# Fitting a minibinder to a DUF3577 protein

An asparagine sits on a loop of the target, a DUF3577 domain-containing protein from Pseudomonadota, just where side chains from different helices of an 88-residue minibinder converge. The rest of the site spreads over a neighboring helix, several strands and their loops.

Target sequence: MSTATNETAVSTTATTPAAAEKQPKTHLDLHTTGIGYLNRVREVKVKKGSFWACSIAALHGDINDPETTYFDCKIEGAEALERVQFLLSAVEQNKKVTVSFKIGDIYAETFQYKSGDKAGQTGVSIKGRLLQIRSAKIDGMPVDFAEQNRFAA

Starting binder: QDEDEFTPEERRRYQELLANPAAAEAAFRASVPGREEFYALVEAGGDVDEFLRELFRANGYSPEEIERRAAFMKARAKRYRRYLRENQ

Predicted starting complex, target first:
């Protein structure tokens, strides 16, 4: 029986960082982009720490009667998180926060309504990973993410 | 540096949405569960405190977060009622 004693020894221990360790090409992209309202920015506590989440009401369709598709997002990446956290105060104050976004890997998840008129019925949530907030406006005023002044006027 | 702003197409869509203020306001109010109901309750002169607490509890906020967020929204309700009085 060849126990394959050397099949795993070939260079497996030397994952060299010779190339600058940027995004390795280990996955396929599924991206959704657009503009929408940023809501429900929150930190979600889990057993081993926390992650940040938000919802985006993505606007599309007729300009005079825009349709909305809702995404419940886990916030990915340091820059996206920094930008969402910068916007947190404005969102909490119920200001109109409009973002240009990129969401990855959307999928549907079912849940059961626990109360109200729909109690016992199955709902659907579209979930995804918030990869990027490219730009934002608060009550129509552009946000300069490079500035340290965070007045939510 | 304009790369940190909306693309020209996104800016156009945003500006066109703003040209119809009623549609823009309706979209904003529909952009998160509970916002439409909040404004309807405020306009009817109702008490928003219990509504806000139930809403935020259903969204899974902690008790401390509920108090903070409810305080912000109650302040907004007070300002909005003043606006409504002054614009009748």
């Amino acid at each position: 029986m060849s126990t394959a004693t050397n099949e795993t020894a070939v260079s497996t221990t030397a994952t060299t960082p010779a190339a600058a360790e940027k995004q390795p090409k280990t996955h396929l992209d599924l991206h959704t982009t657009g503009i929408g309202y940023l809501n429900r920015v929150r930190e979600v506590k889990v057993k081993k720490g926390s992650f940040w989440a938000c919802s985006i009401a993505a606007l599309h369709g007729d300009i005079n009667d825009p349709e909305t598709t809702y995404f419940d997002c886990k916030i990915e990446g340091a820059e996206a998180l920094e930008r969402v956290q910068f916007l947190l105060s404005a969102v909490e104050q119920n200001k109109k926060v409009t973002v240009s976004f990129k969401i990855g890997d959307i999928y549907a998840e079912t849940f059961q309504y626990k109360s109200g008129d729909k109690a016992g019925q199955t709902g659907v949530s579209i979930k995804g990973r918030l990869l990027q907030i490219r730009s934002a406006k608060i009550d129509g005023m552009p946000v300069d993410f490079a500035e340290q002044n965070r007045f939510a006027a | 540096q304009d790369e940190d702003e909306f693309t020209p197409e996104e800016r156009r869509r945003y500006q066109e949405l703003l040209a119809n203020p009623a549609a823009a306001e309706a979209a904003f109010r529909a952009s998160v569960p509970g916002r439409e109901e909040f404004y309807a309750l405020v306009e009817a002169g109702g008490d928003v405190d219990e509504f806000l607490r139930e809403l935020f509890r259903a969204n899974g906020y902690s008790p401390e977060e509920i108090e903070r967020r409810a305080a912000f929204m109650k302040a907004r309700a007070k300002r909005y009622r003043r606006y409504l009085r002054e614009n009748q």

That asparagine is the target's Asn94. Each variant below is built from the parent sequence, meaning the best design so far, and compared with it. The structures are computed, and every effect on binding is an estimate that no experiment has tested.

## 1. Does F28S leave binding better or worse?

Far worse, by prediction. The binder's Phe28, on helix 2, rests against the target's Tyr37 and the loop of Asn94, Lys95 and Lys96. With serine there, the binder cannot be placed reliably. A small polar group probably cannot replace a ring that bridges strand and loop.

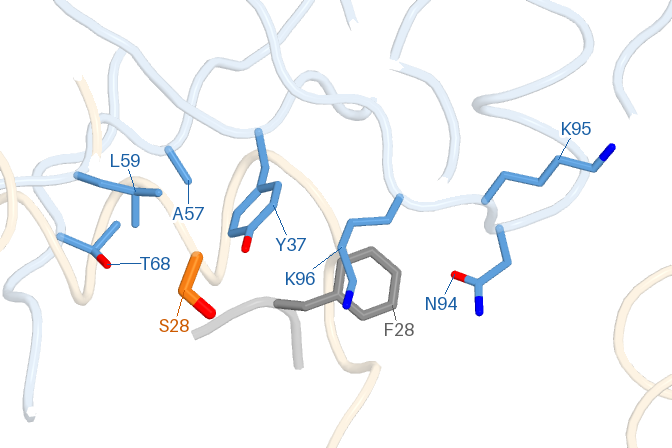
F28S laid onto the parent's pose, with the old side chain gray, the new one orange, and target residues including Tyr37, Asn94 and Lys96 blue. In every panel, a dashed line is a polar contact in that particular model; the discussion ignores those that don't recur across predictions.

## 2. Does Y14F give the target a stronger partner?

No, the modeled partner is about equivalent, and the parent sequence keeps its tyrosine. On binder helix 1, Tyr14 lies against the target's Thr98 and Lys137. Phenylalanine holds both contacts and also reaches Ile35 and Val99, with no clear benefit. The hydroxyl appears dispensable.

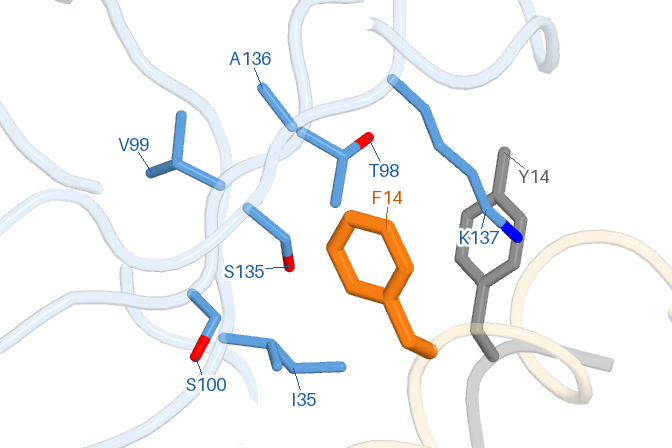
Y14F beside the target's Ile35, Thr98, Val99 and Lys137.

## 3. Would you keep F72Q or drop it?

Drop it, since predicted binding suffers. Phe72, on binder helix 5, covers Glu92 and Gln93 of a target helix, whereas glutamine only grazes Glu92. Even polar side chains have nonpolar stems, and a broad ring likely covers these better than a flexible amide does.

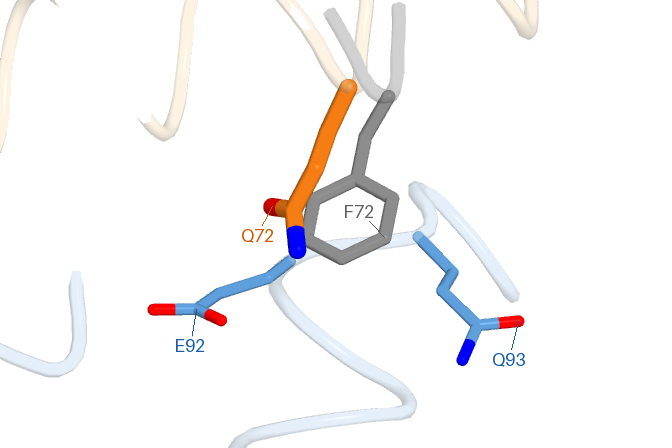
F72Q with the target's Glu92 and Gln93.

## 4. Is the F28D variant a stronger binder than the parent sequence?

No, it is predicted to be much weaker. The ring that meets the target's Tyr37 and Asn94 loop is gone, and no convincing bound arrangement emerges. Aspartate might seem a natural match for the target's Lys95 and Lys96, but it is short and costly to strip of water, so it presumably makes a poor substitute for aromatic packing.

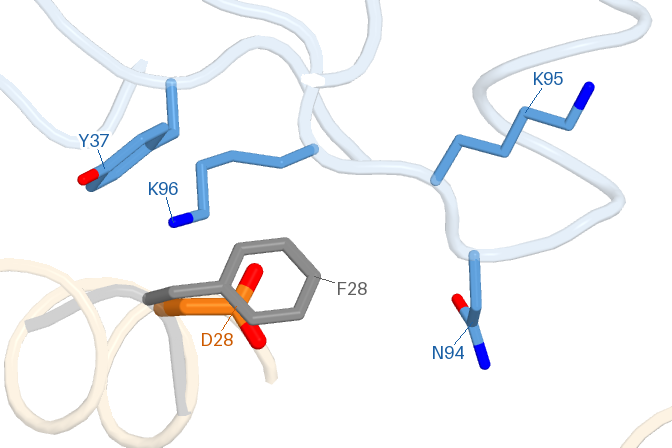
F28D with the target's Tyr37, Asn94, Lys95 and Lys96.

## 5. Would you be glad or sorry to have ordered F72R?

Probably sorry, as computed binding gets worse. The binder's new arginine lies along the target's Glu92 and forms a salt bridge with it, but loses phenylalanine's contact with Gln93. Together with the glutamine result, this suggests that a ring spanning both residues is worth more than an added charge pair.

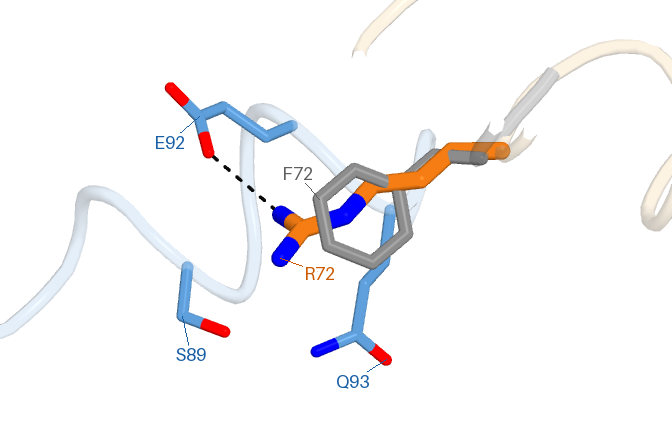
F72R near the target's Ser89, Glu92 and Gln93.

## 6. Is binding better or worse with V32S+R76F?

Better, in the model, and both substitutions join the parent sequence. In a binder loop, Val32 touches the target's Asn39 and Arg40, while serine touches only Asn39. On helix 5, Arg76 leans on the target's Asn94 and hydrogen bonds to the backbone of Gln93. Phenylalanine retains just the Asn94 contact.

Shedding contacts does not explain a gain. Serine may suit its polar surroundings, or the ring may sit well against Asn94, but neither substitution is tested alone, so neither can claim the credit.

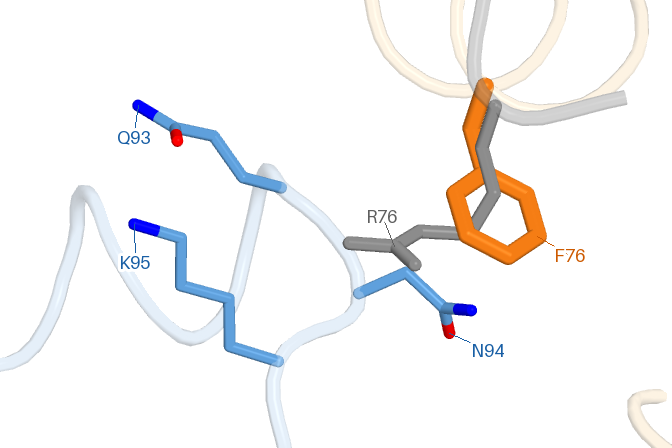
R76F beside the target's Gln93, Asn94 and Lys95.

## 7. Does the target get a stronger partner from F28I?

No, a far weaker one is predicted. Isoleucine keeps binder position 28 hydrophobic, yet phenylalanine's fit against the target's Tyr37 and Asn94 loop gives way to an uncertain placement of the whole binder. Polar, charged and branched nonpolar replacements all fare badly, which points to a need for the ring's reach and flat shape.

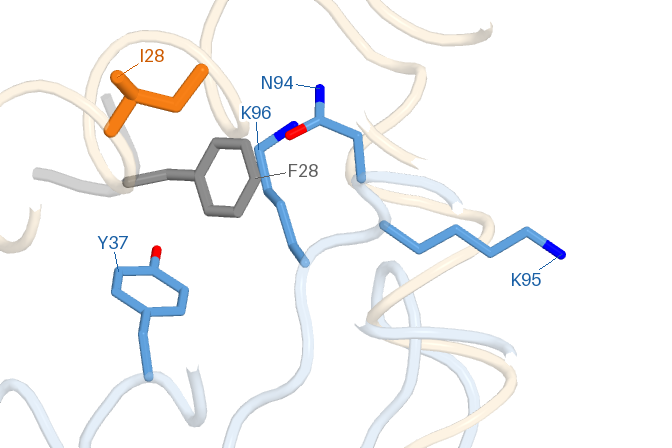
F28I laid onto the parent's pose, with the target's Tyr37, Asn94, Lys95 and Lys96.

## 8. Should S31R+R35F be kept or dropped?

Dropped, because expected binding falls sharply. The binder's Ser31, on helix 2, nestles against the target's Tyr37 and hydrogen bonds to Asn39. Arg35, on helix 3, links the target's Asn39 and Asn94 through further hydrogen bonds.

The variant has no dependable bound position. Arginine may crowd the space serine occupies, and phenylalanine's side chain cannot supply the hydrogen bonds, so either change or both could be responsible.

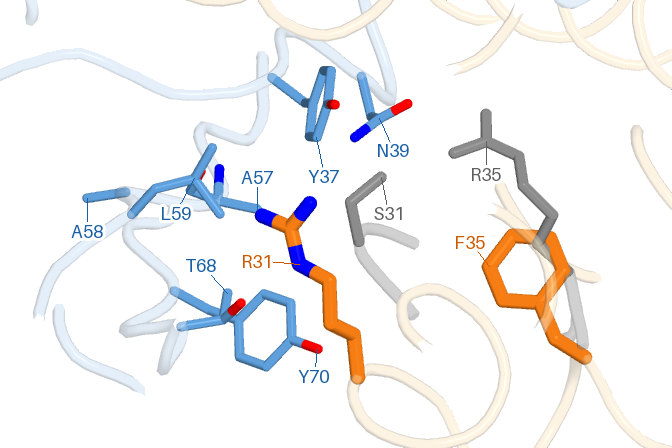
S31R+R35F laid onto the parent's pose, near the target's Tyr37, Asn39 and Tyr70.

## 9. Does M73Y make a stronger binder?

No, it is modeled as weaker. Methionine and tyrosine at this helix 5 position both contact the target's Asn94, but in the variant the binder's nearby Arg69 no longer packs against the target's Glu92. A rigid ring may disturb its neighbors more than flexible methionine does, though that lost contact need not be the cause.

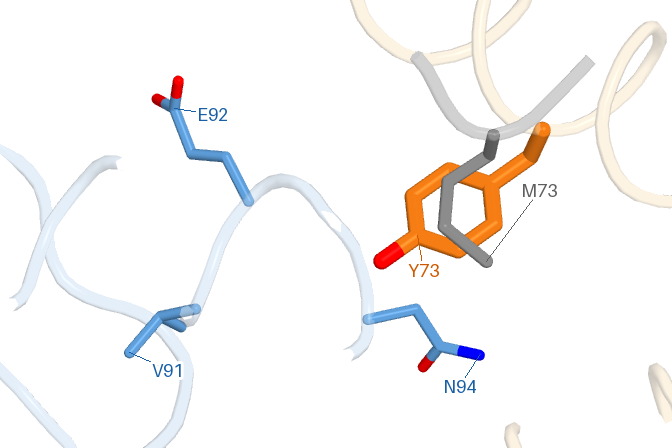
M73Y with the target's Val91, Glu92 and Asn94.

## 10. Would ordering A24L leave you glad or sorry?

Likely sorry, since predicted binding gets much worse. The binder's Ala24, on helix 2, comes close enough to the target's Tyr37 for a backbone hydrogen bond. With leucine, the model settles on no trustworthy complex. Leucine has the same backbone groups, so its bulk is the likely obstacle to that close approach.

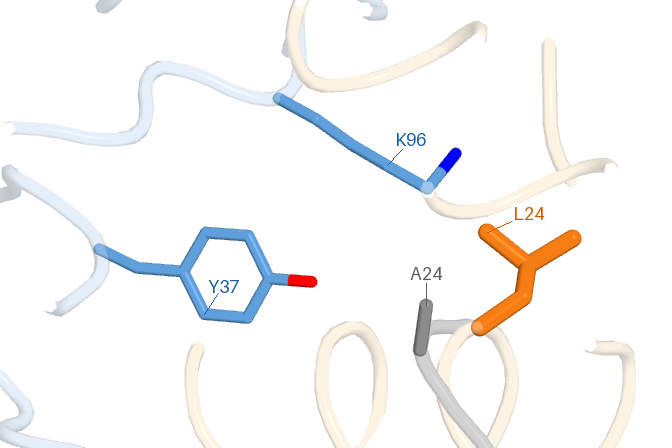
A24L laid onto the parent's pose, with the target's Tyr37 and Lys96.

## 11. Does A30Y change binding for better or worse?

For the worse, and by a large predicted margin. Ala30, also on binder helix 2, makes a backbone hydrogen bond with the target's Tyr70. Two tyrosines could in principle stack, but this variant's position on the target is left unresolved. There may simply be no room for another ring.

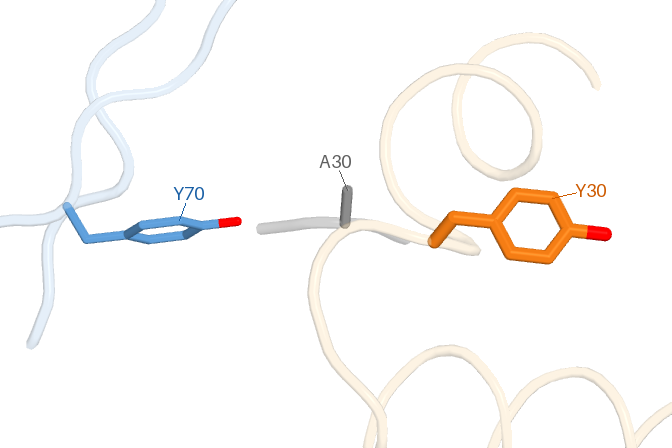
A30Y laid onto the parent's pose beside the target's Tyr70.

## 12. Does R13L+M73Y offer the target a stronger partner?

No, the computed partner is far weaker, and it sits differently on the target. On binder helix 1, Arg13 rests on the target's Ile35, while leucine finds no lasting contact. Tyr73 only brushes the target's Asn94, where methionine fits closely. M73Y alone carries a smaller penalty, which suggests that R13L adds to the damage, at least in this combination.

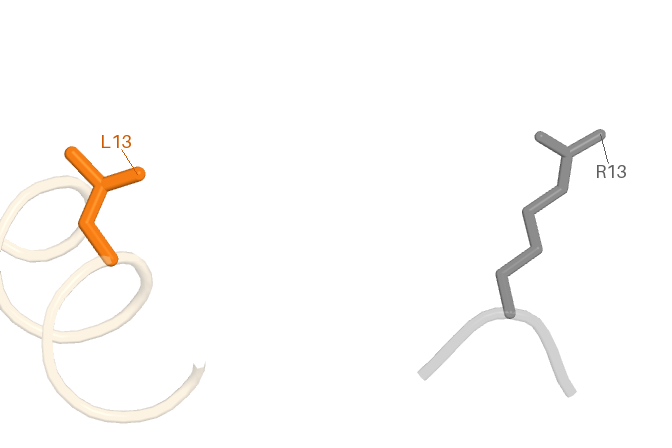
R13L with the parent laid onto the variant's pose and no target residue near enough to draw.

## 13. Is L17Y one to keep or one to drop?

One to drop, as modeled binding suffers badly. The binder's Leu17, on helix 1, makes a hydrophobic contact with the target's Leu59. The variant adopts another pose, in which tyrosine has no consistent partner. A longer side chain with a polar tip probably fits poorly where the leucines meet.

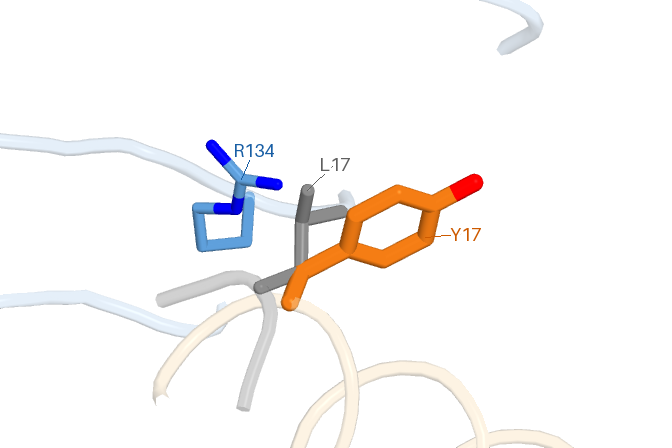
L17Y with the parent laid onto the variant's pose, showing the target's Arg134.

## 14. Is the N59Q variant a stronger binder than the parent sequence?

Yes, it is predicted to be stronger, and the substitution is carried forward. At this position on binder helix 4, asparagine and glutamine both lie against the target's Arg40 and make a backbone hydrogen bond with it. Extra length may let the amide settle more comfortably, but the contacts do not explain the gain.

The binder's Arg69 also stops packing against the target's Glu92, as it does with M73Y, so that loss alone does not decide an outcome.

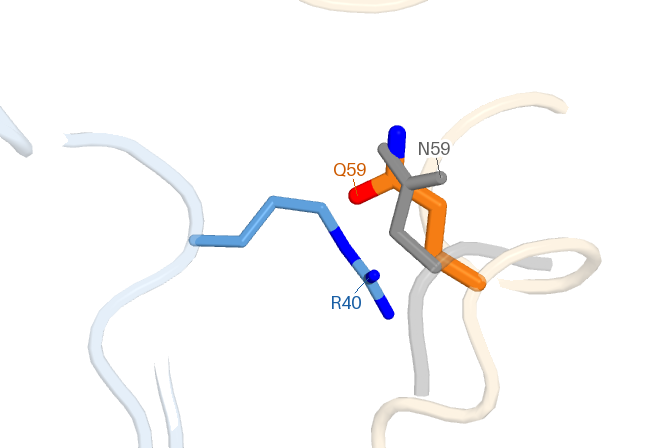
N59Q beside the target's Arg40.

## 15. Would you be glad or sorry to have ordered E5Q?

Probably sorry, with binding expected to be far worse. Glu5, in the binder's opening loop, touches the target's Arg134 and forms a backbone hydrogen bond with it. Glutamine leaves the binder without a well-defined placement. Since it keeps the shape and removes the charge, lost electrostatic attraction is plausible, although Glu5 shows no salt bridge in the parent.

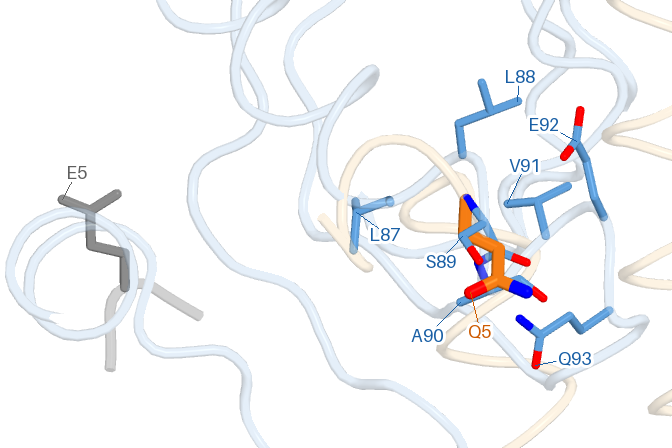
E5Q laid onto the parent's pose, with the target's stretch from Leu87 to Gln93.

## 16. Does Y14R+N20V leave binding better or worse?

Much worse, according to the prediction. On binder helix 1, Tyr14 contacts the target's Thr98 and Lys137, and Asn20 hydrogen bonds to the target's Asn64. The variant docks differently, with Arg14 hydrogen bonding to the target's Tyr107 and Val20 meeting its Glu76. Losing the ring, the amide or both may unseat the helix, and the new contacts apparently do not compensate.

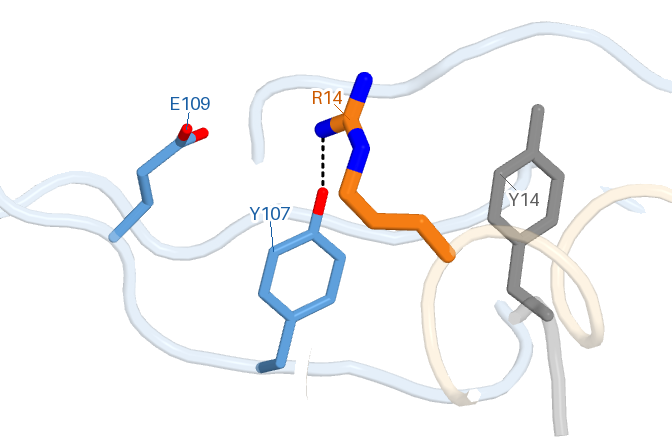
Y14R with the parent laid onto the variant's pose, near the target's Tyr107 and Glu109.

## 17. Does F6S give the target a stronger partner?

Yes, a stronger one is predicted, and F6S enters the parent sequence. In the binder's opening loop, Phe6 spreads over the target's Ile35, Val99, Ser100 and Ser135. Serine trades that packing for a hydrogen bond to Ser135. The patch is partly polar, and a small hydroxyl-bearing residue may let the loop lie against it more easily.

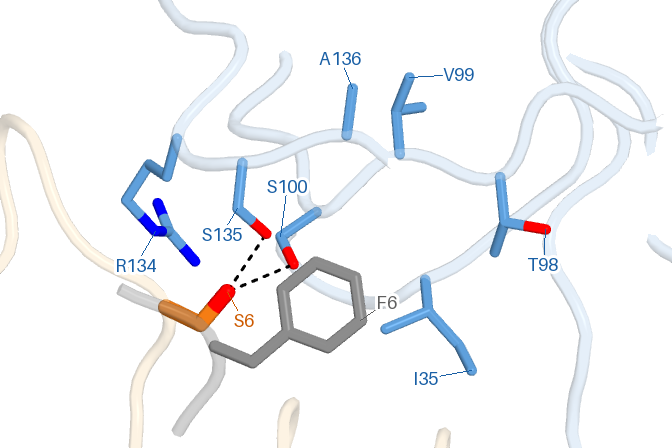
F6S among the target's Ile35, Val99, Ser100 and Ser135.

## What does this target want from a binder?

The best design overall carries F6S+V32S+N59Q+R76F. It is predicted to bind far better than the starting design, and its interface is modeled with confidence.

Final binder: QDEDESTPEERRRYQELLANPAAAEAAFRASSPGREEFYALVEAGGDVDEFLRELFRAQGYSPEEIERRAAFMKAFAKRYRRYLRENQ

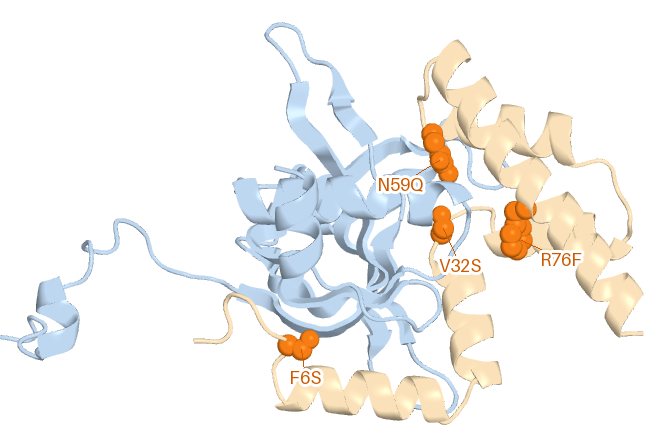
The whole final complex, with the target pale blue, the binder pale orange and the side chains that differ from the start as orange spheres.

The predictions favor an interface built around binder helix 2. They call for phenylalanine at position 28, against the target's Tyr37 and Asn94 loop, and prefer small alanines to bulky residues at 24 and 30. On helix 5, they favor a ring at 72 across the target's Glu92 and Gln93, and methionine over tyrosine at 73.

Toward the binder's N-terminus, the modeled preferences are glutamate at 5, serine at 6, either tyrosine or phenylalanine at 14, and leucine at 17. On helix 4, glutamine at 59 is favored beside the target's Arg40. The binder's Ser32 and Phe76 are supported only as a pair, and the case for retaining its Arg13, Asn20, Ser31 and Arg35 likewise rests on double substitutions.

The predictions argue against adding bulk where the binder's helix 2 runs close to the target, neutralizing its Glu5, or trading the rings at 28 and 72 for a charge just because an opposite charge lies nearby.